A minibinder for a Cyclobacterium pyrophosphokinase

A methionine on one of the target's strands marked this binding site, with a leucine and a valine next to it and a polar helix nearby. The target was 2-amino-4-hydroxy-6-hydroxymethyldihydropteridine pyrophosphokinase from Cyclobacterium, an enzyme of folate synthesis. All structures here were predicted, and each verdict on binding came from scoring their interfaces, not from measurement.

Target sequence: MHQVVLGLGGNMGDRLSLLNKAGKLLSQKMMLVRESTIYQTAAWGGKSEAAYLNQVLVMKTSLSALDCLDFILDIENQLGRKRFLKWGDRTMDIDILYFDNEIINTEKLKVPHPHLASRNFVLVPLAEILPDFVHPQIEKSSMVLMEECEDCLKVKKWHNLAE

Starting binder, 66 residues: QILTPQDRRDLAFIRDVVRKNVRIQRQYRSPGARREAAAVQRPLLEEFLAEFGLERQLDDLMKMFQ

The two are predicted to dock like this:
């Protein structure tokens, strides 16, 4: 059994409903262990009314890291039926942040996620539910990574929306 | 039957994990879909509970949230 830490985000449609649907689909092959509150951020590159909602999940699974990637891509396809979106907007993104304490660096998959330590919208929810988890390459906890992060993007809790 | 403080924290965490997964299973509308989801989830929940020596308590824990 493996521990998989996932980052979820979306800026189109009913974003809360899409986060809930993603959690249900993930639960077909993974077991939910922890979930962060939902956070909101502004859409990158645009000042549109559509802000990102972000959440981090800790899951357990018998899937390999590559099988997790394939499963996640299928879920994104089920939720993001608009394949011709041009401006980087997506219905739902699901990223593998960690897979156990493994370091994976292949053409198809990089774990830990290469940008996780530079993104407040990842680090804030991650530090909420895994403050003491140590990044296997950087050798710093999620709390320390969040404190040292230079990202100026404002990340706020989406109050009274999480279960 | 006196639980240590660590046992109480572990039990609260375990109950929350079981509760969340039972509630997700209930969101499947057909009995067939519920059975399929439960069949995938059950061995994962058993292995998770085994980390705490509670694998034999799974059915009792699940009944708490049905």
């Amino acid at each position: 059994m493996h521990q998989v830490v996932l980052g979820l985000g979306g800026n189109m449609g009913d974003r809360l409903s899409l986060l809930n649907k993603a959690g249900k689909l993930l639960s077909q092959k993974m077991m939910l262990v922890r979930e962060s509150t939902i956070y909101q951020t502004a859409a990158w590159g645009g000042k549109s009314e559509a802000a990102y909602l972000n959440q981090v999940l800790v899951m357990k699974t018998s899937l390999s890291a590559l099988d997790c990637l394939d499963f996640i891509l299928d879920i994104e396809n089920q939720l993001g039926r608009k394949r011709f979106l041009k401006w980087g907007d997506r219905t739902m993104d699901i990223d593998i942040l960690y897979f156990d304490n493994e370091i994976i660096n292949t053409e198809k998959l990089k774990v830990p996620h290469p940008h996780l330590a530079s993104r407040n919208f990842v680090l804030v929810p991650l530090a909420e539910i895994l403050p003491d988890f140590v990044h296997p390459q950087i050798e710093k906890s999620s709390m320390v990574l969040m404190e040292e992060c230079e990202d100026c993007l404002k990340v706020k809790k989406w109050h009274n929306l999480a279960e | 039957q006196i639980l240590t403080p660590q046992d109480r924290r572990d039990l609260a965490f375990i109950r929350d994990v079981v509760r969340k997964n039972v509630r997700i299973q209930r969101q499947y509308r057909s009995p067939g879909a519920r059975r399929e989801a439960a069949a995938v989830q059950r061995p994962l929940l058993e292995e998770f509970l085994a980390e705490f020596g509670l694998e034999r308590q799974l059915d009792d824990l699940m009944k708490m949230f049905q």

The binder met the site with its first two helices and the loop between them. Each mutant was built from, and compared with, the best design up to that point, called the working design. Below, mutated residues belong to the binder and the partners they touched belong to the target.

The first mutant combined Tyr28 to Leu with Phe48 to Ala. Tyr28, in the loop, had hydrogen-bonded to the backbone of Lys24 and touched Gln28, while Phe48, on helix 2, rested against Met31. Predicted binding was much weaker, and the binder could not be placed reliably. Losing the hydroxyl, the nonpolar cover over target Met31, or both may have been responsible.

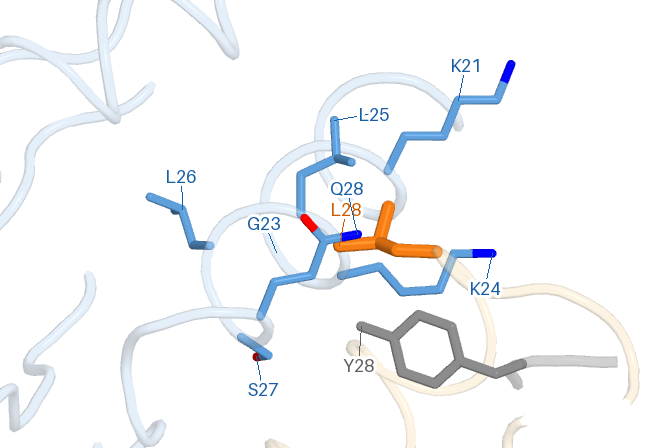
Tyr28 to Leu laid onto the earlier pose, with the old side chain gray, the new one orange and target residues, including Lys24, Ser27 and Gln28, blue. Throughout, dashed lines are the polar contacts of just the one model drawn; only those that persist from model to model count as bonds in the text.

Ala37 to Asn on helix 2 came with Arg56 to Gly on helix 3, where neither old residue had a steady partner. The mutant outperformed the start in silico and became the working design. Asn37 hydrogen-bonded to the backbone of Ser27, a plausible source of the gain, while Gly56 made no lasting contact. Elsewhere, binder Arg23 formed a salt bridge with Glu35 and binder Tyr28 bonded to Ser27, although binder Asn21 lost its bond to the Leu32 backbone.

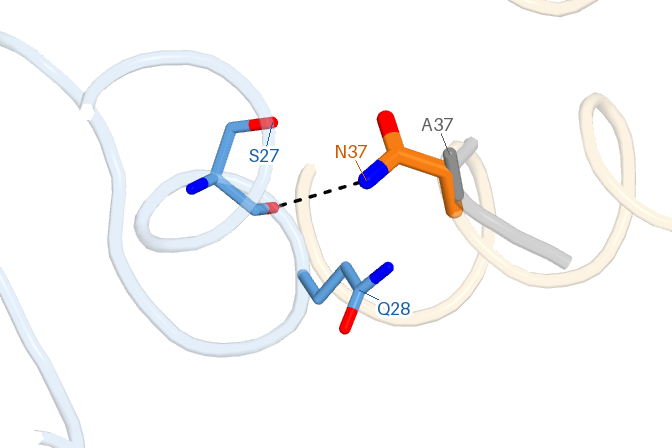
Ala37 to Asn beside target Ser27 and Gln28.

Lys20 to Arg was paired with Leu44 to His. Lys20, on helix 1, had touched Leu32 and formed a salt bridge with Glu35; Leu44, on helix 2, sat among Met1, Met30, Met31 and Thr61. The pair was expected to hurt badly, and no dependable pose emerged. Arginine preserved the charge, so suspicion fell more on the polar histidine in a methionine-rich patch.

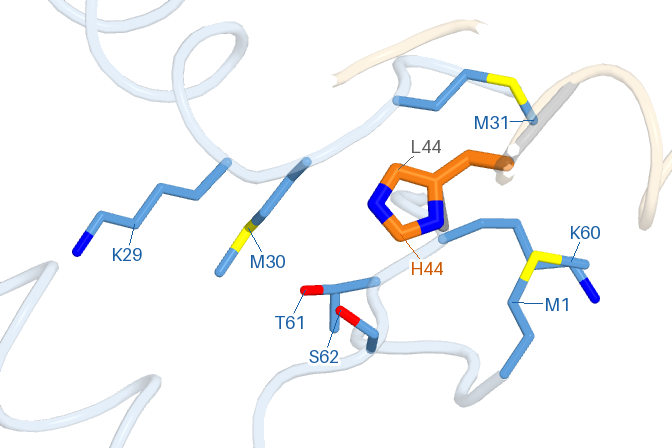
Leu44 to His laid onto the earlier pose, near target Met1, Met30, Met31 and Thr61.

On helix 1, Val17 to Ile and Arg23 to Lys altered a contact with Met31 and Val33 and the salt bridge to Glu35, respectively. This mutant was far inferior by the score. Ile17 kept both partners, but Lys23 did not hold the bridge, and binder Tyr28 lost its bond to Ser27. Arginine's reach and broad charged group may have mattered beyond charge alone.

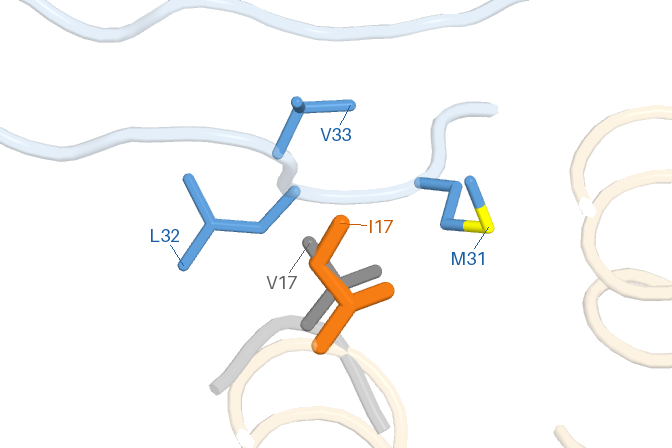
Val17 to Ile against target Met31, Leu32 and Val33.

Glu47 to Gln and Phe48 to Gln changed neighbors on helix 2 that had touched Met1 and Met31, respectively. The mutant underperformed severely in silico, with its placement left uncertain. A polar amide was probably a poor replacement for the ring against target Met31, though a charge was removed too.

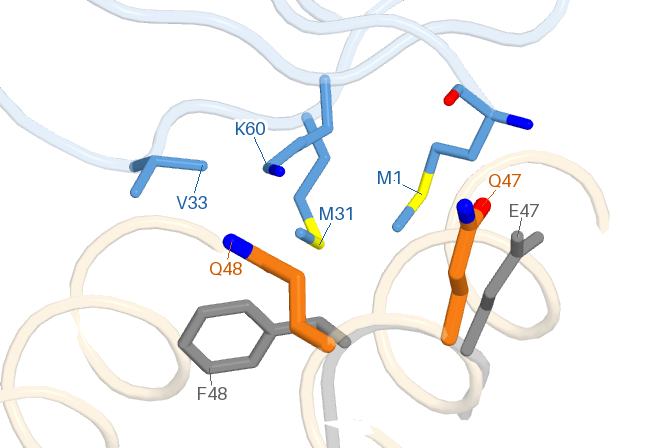
Glu47 to Gln and Phe48 to Gln laid onto the earlier pose, near target Met1, Met31, Val33 and Lys60.

Leu44 to Ala and Leu45 to Phe replaced the leucine in the methionine patch and its neighbor, which touched only Met31. Predicted binding became far weaker, and the model settled on no clear complex. Alanine probably left a hollow, and phenylalanine may have crowded the adjacent space.

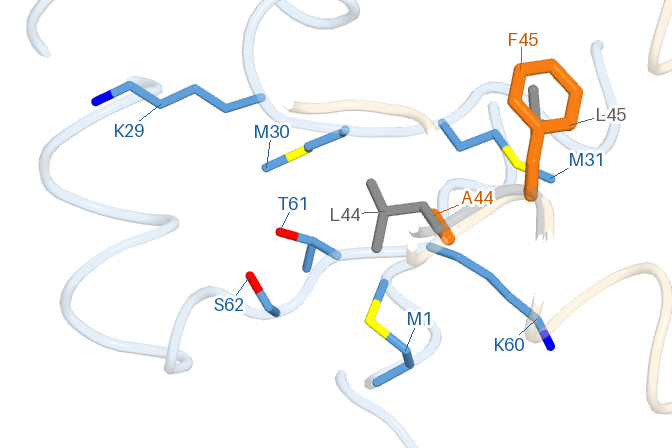
Leu44 to Ala and Leu45 to Phe near target Met1, Met30, Met31 and Thr61.

Val17 to Tyr and Leu45 to Trp enlarged two residues that touched Met31, the valine also reaching Val33. By the score the result was greatly inferior, and it had no trustworthy pose. Two bulky rings may have been too much for the space around the target strand.

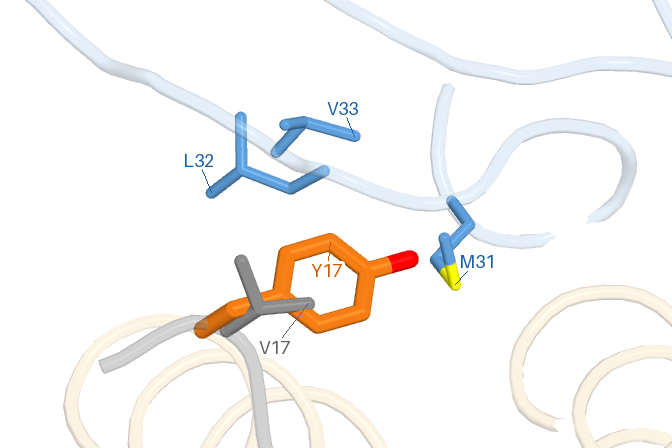
Val17 to Tyr laid onto the earlier pose, beside target Met31, Leu32 and Val33.

Gln27 to Ala on helix 1 accompanied Leu45 to Glu. Gln27 had lain against Lys24 and bonded to it through its own backbone, and Leu45 had touched Met31. These mutations were expected to hurt greatly, leaving the binding mode unresolved. A carboxylate beside target Met31 seemed costly, and alanine offered target Lys24 little surface.

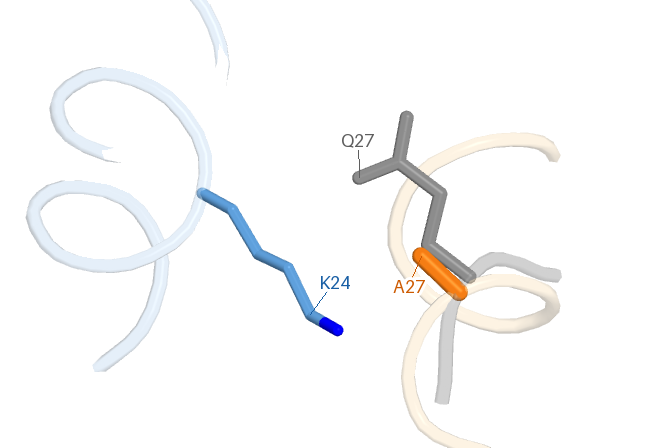
Gln27 to Ala laid onto the earlier pose, next to target Lys24.

Phe13 to Gln and Glu51 to Tyr involved the edges of the interface, where Phe13 on helix 1 covered Val33 and Arg34, and Glu51 on helix 2 formed a salt bridge with Lys60. Much weaker binding was predicted, without a credible pose. Either the lost ring or the lost charge could have accounted for it.

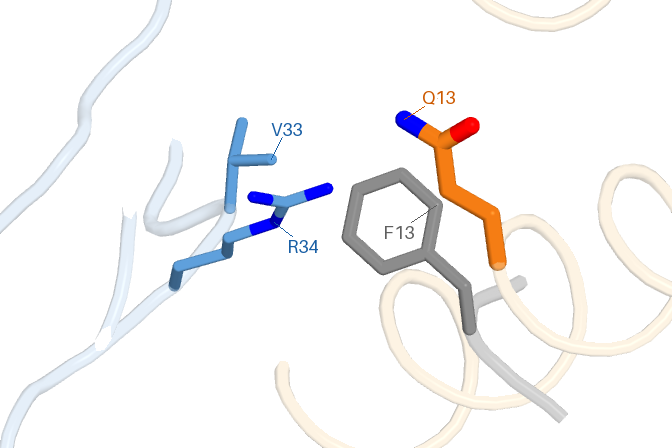
Phe13 to Gln beside target Val33 and Arg34.

Gln27 to Met revisited the contact with Lys24, together with Gln57 to Ala at a helix 3 position with no steady partner. The mutant was superior by the score, and both mutations were carried forward. Met27 kept the Lys24 contacts and also reached Asn20, while Ala57 stayed out of the interface. Methionine's flexible, nonpolar chain may have suited the hydrocarbon part of the target lysine. Binder Asn37 added a second bond to Ser27, and binder Lys20 lost its salt bridge to Glu35.

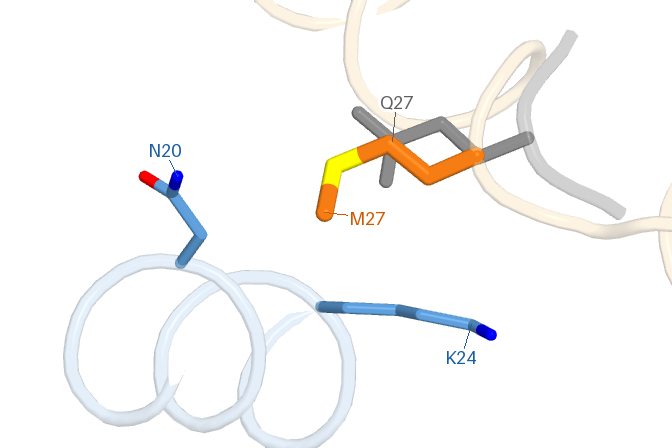
Gln27 to Met with target Asn20 and Lys24.

Tyr28 to Glu and Leu44 to Glu put acids in place of the tyrosine bonded to Lys24 and Ser27 and the leucine in the methionine patch. In silico the mutant underperformed by a wide margin and could not be positioned with confidence. Burying a charge among the target's methionines was a likely penalty, on top of losing the tyrosine ring.

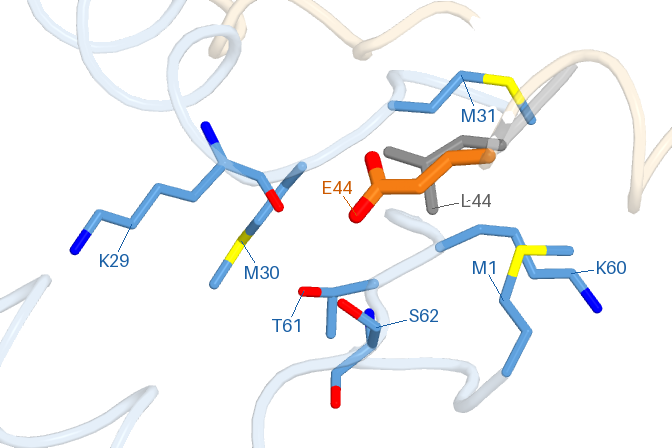
Leu44 to Glu laid onto the earlier pose, among target Met1, Met30, Met31 and Thr61.

Val17 to Tyr returned, at the contact with Met31 and Val33, this time with Leu44 to Gln in the methionine patch. Predicted binding was again far weaker, with no reliable arrangement of the chains. Crowding at binder position 17 and polarity at 44 both fitted the earlier results, but could not be separated.

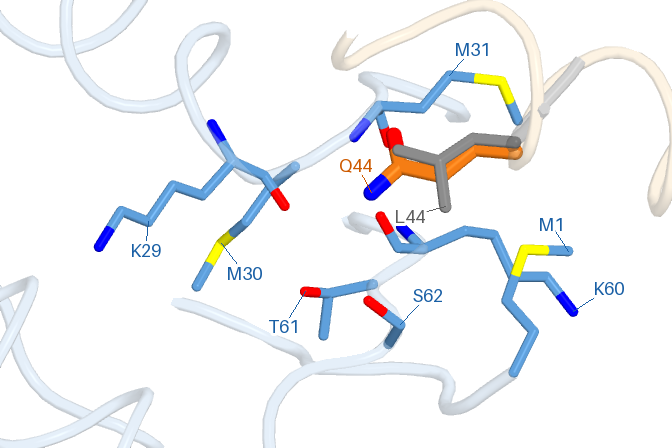
Leu44 to Gln laid onto the earlier pose, among target Met1, Met30, Met31 and Thr61.

Arg23 to Tyr replaced the partner of Glu35, and Glu47 to Leu replaced a residue that touched Met1 and bonded to its backbone. The combination was expected to hurt substantially. Tyr23 found no steady partner, and Leu47 still touched Met1 but lacked the hydrogen bond, so lost polar anchors were a likely cause. Binder Lys20 and Met27 also slipped away from Arg34 and Asn20, respectively.

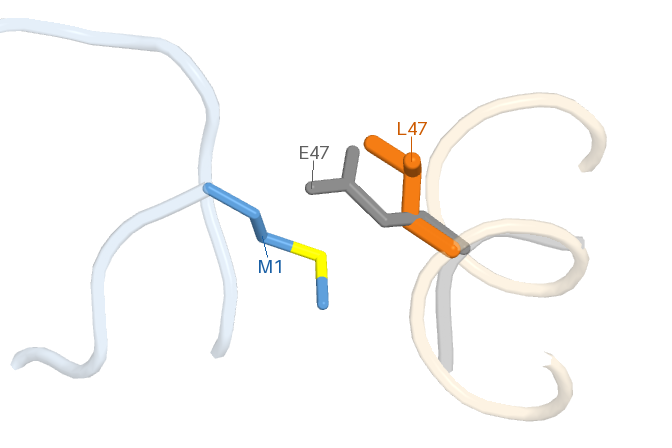
Glu47 to Leu next to target Met1.

Ile24 to Phe was tested with Tyr28 to Arg. Ile24, on helix 1, had fitted against Ser27 and Leu32, and Tyr28 had bonded to Lys24 and Ser27. The mutant proved far inferior by the score, and its pose was undetermined. The phenyl ring may have been too large, and arginine brought positive charge close to target Lys24.

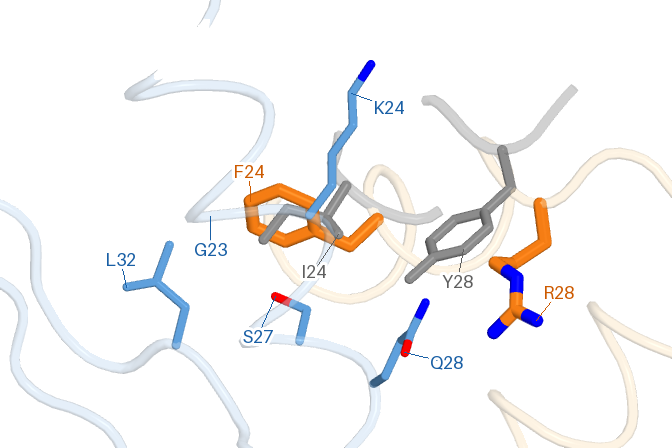
Ile24 to Phe and Tyr28 to Arg near target Lys24, Ser27, Gln28 and Leu32.

Met27 to His, at the contact with Asn20 and Lys24, was joined by Gln41 to Tyr. Gln41, on helix 2, had touched Met31 and bonded to the backbones of Ser27 and Met30. This mutant underperformed heavily in silico. His27 touched only Lys24 and Tyr41 only Met31, and the lost hydrogen bonds probably mattered. Binder Lys20 traded its close contacts for the Glu35 salt bridge and binder Asn21 regained Leu32, evidently without compensating.

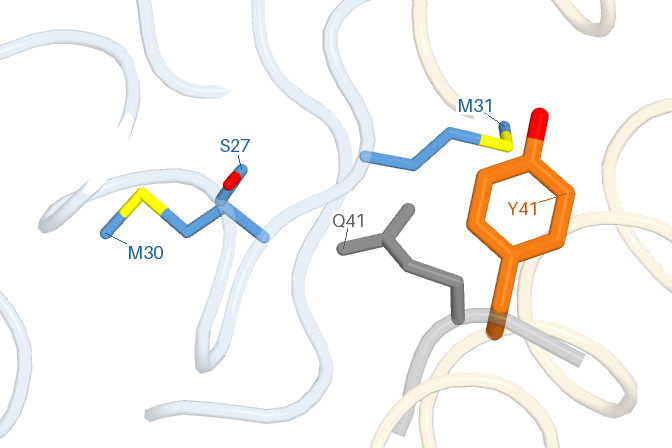
Gln41 to Tyr near target Ser27, Met30 and Met31.

Arg23 to Thr and Phe48 to Met changed the partners of Glu35 and Met31, respectively. Binding was predicted to be much weaker. Met48 still touched Met31, but Thr23 had no steady contact, and binder Glu51 and Lys20 lost Lys60 and Arg34, respectively. As in the other Arg23 mutants, the missing bridge to target Glu35 was a likely contributor.

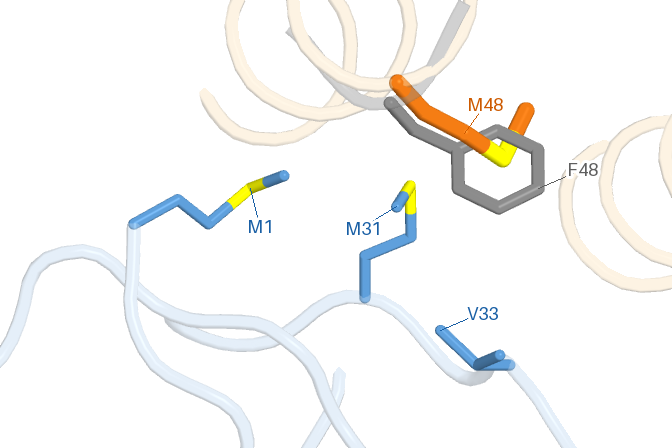
Phe48 to Met with target Met1, Met31 and Val33.

Met27 to Gly and Glu47 to Gly removed the side chains that met Asn20 and Lys24 in one case and Met1 in the other. The mutant was inferior by the score, though not drastically. Gly27 had no steady partner and Gly47 only grazed Met1; glycine may also have loosened the helices. Binder Lys20 took over the Glu35 bridge from Arg23, and binder Tyr28 lost its bond to the Lys24 backbone.

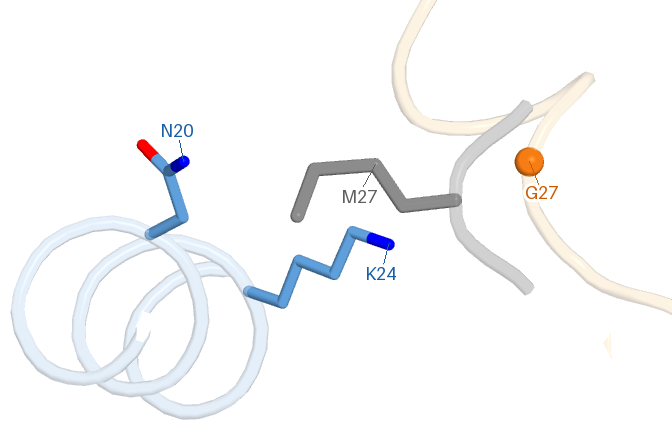
Met27 to Gly beside target Asn20 and Lys24.

Met27 to Asp, facing Asn20 and Lys24, came with Asn37 to Gln, which lengthened the residue doubly bonded to Ser27. The pair was expected to hurt a great deal. Asp27 hardly reached Lys24 despite the opposite charge, and Gln37 kept only the bond to the Ser27 backbone. Binder Arg23 again ceded Glu35 to binder Lys20. Side-chain length seemed to count at both mutated positions.

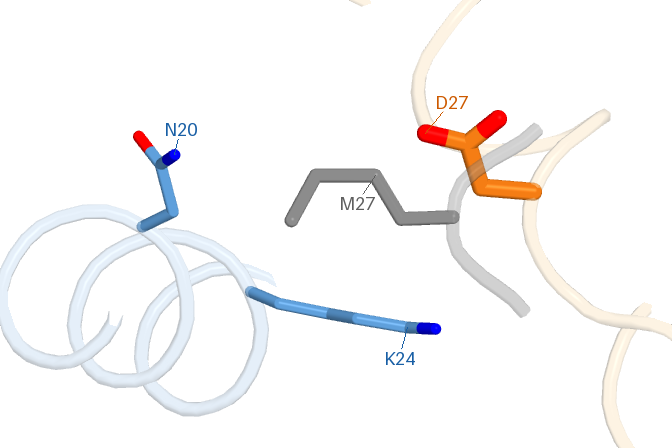
Met27 to Asp beside target Asn20 and Lys24.

Ile2 to Arg, in the N-terminal loop with no steady partner, was combined with Phe48 to Met at the Met31 contact. The mutant outperformed the working design in silico and replaced it. Arg2 made no lasting contact, whereas Met48 reached Val33 and Lys60 as well as Met31. Binder Asn21 gained contacts with Met31 and Leu32, including the Leu32 backbone bond, while binder Tyr28 lost its bond to Ser27. Methionine's flexibility may have improved the fit, but it had not done so alongside Thr23, and a role for Arg2 could not be excluded.

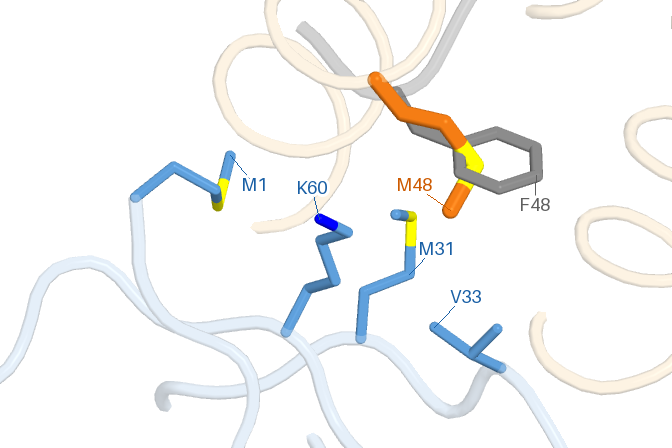
Phe48 to Met with target Met1, Met31, Val33 and Lys60.

That mutant was the best overall, with a confidently modelled interface and much stronger predicted binding than the start. It carried Ile2 to Arg, Gln27 to Met, Ala37 to Asn, Phe48 to Met, Arg56 to Gly and Gln57 to Ala.

Final binder: QRLTPQDRRDLAFIRDVVRKNVRIQRMYRSPGARRENAAVQRPLLEEMLAEFGLEGALDDLMKMFQ

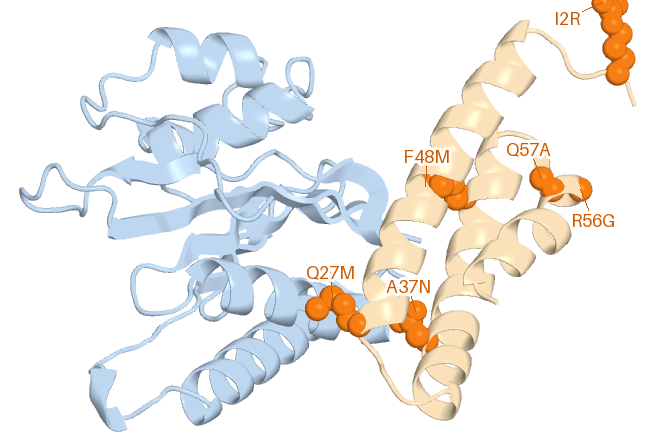
The whole final complex, with the target pale blue, the binder pale orange and side chains that differ from the start as orange spheres.

Because mutations came in pairs, preferences at single positions remained inferences. The predictions favored moderately sized nonpolar side chains around target Met31, Leu32 and Val33 and the adjoining methionines: binder Val17, Ile24, Leu44, Leu45 and, in the final setting, Met48. At the edges they favored binder Phe13 against target Arg34, and binder Met27 and Tyr28 along target Lys24.

They also favored polar groups of the proper reach: binder Asn21, Asn37 and Gln41 for the backbones of target Leu32, Ser27 and Met30, binder Arg23 and Glu51 for target Glu35 and Lys60, and binder Glu47 beside target Met1. The changes they argued against were polar or tiny residues at binder positions 44 and 48, a charge at 45, bulky rings at 17, 24, 41 or 45, short side chains at 27, and replacement of Arg23 or Tyr28.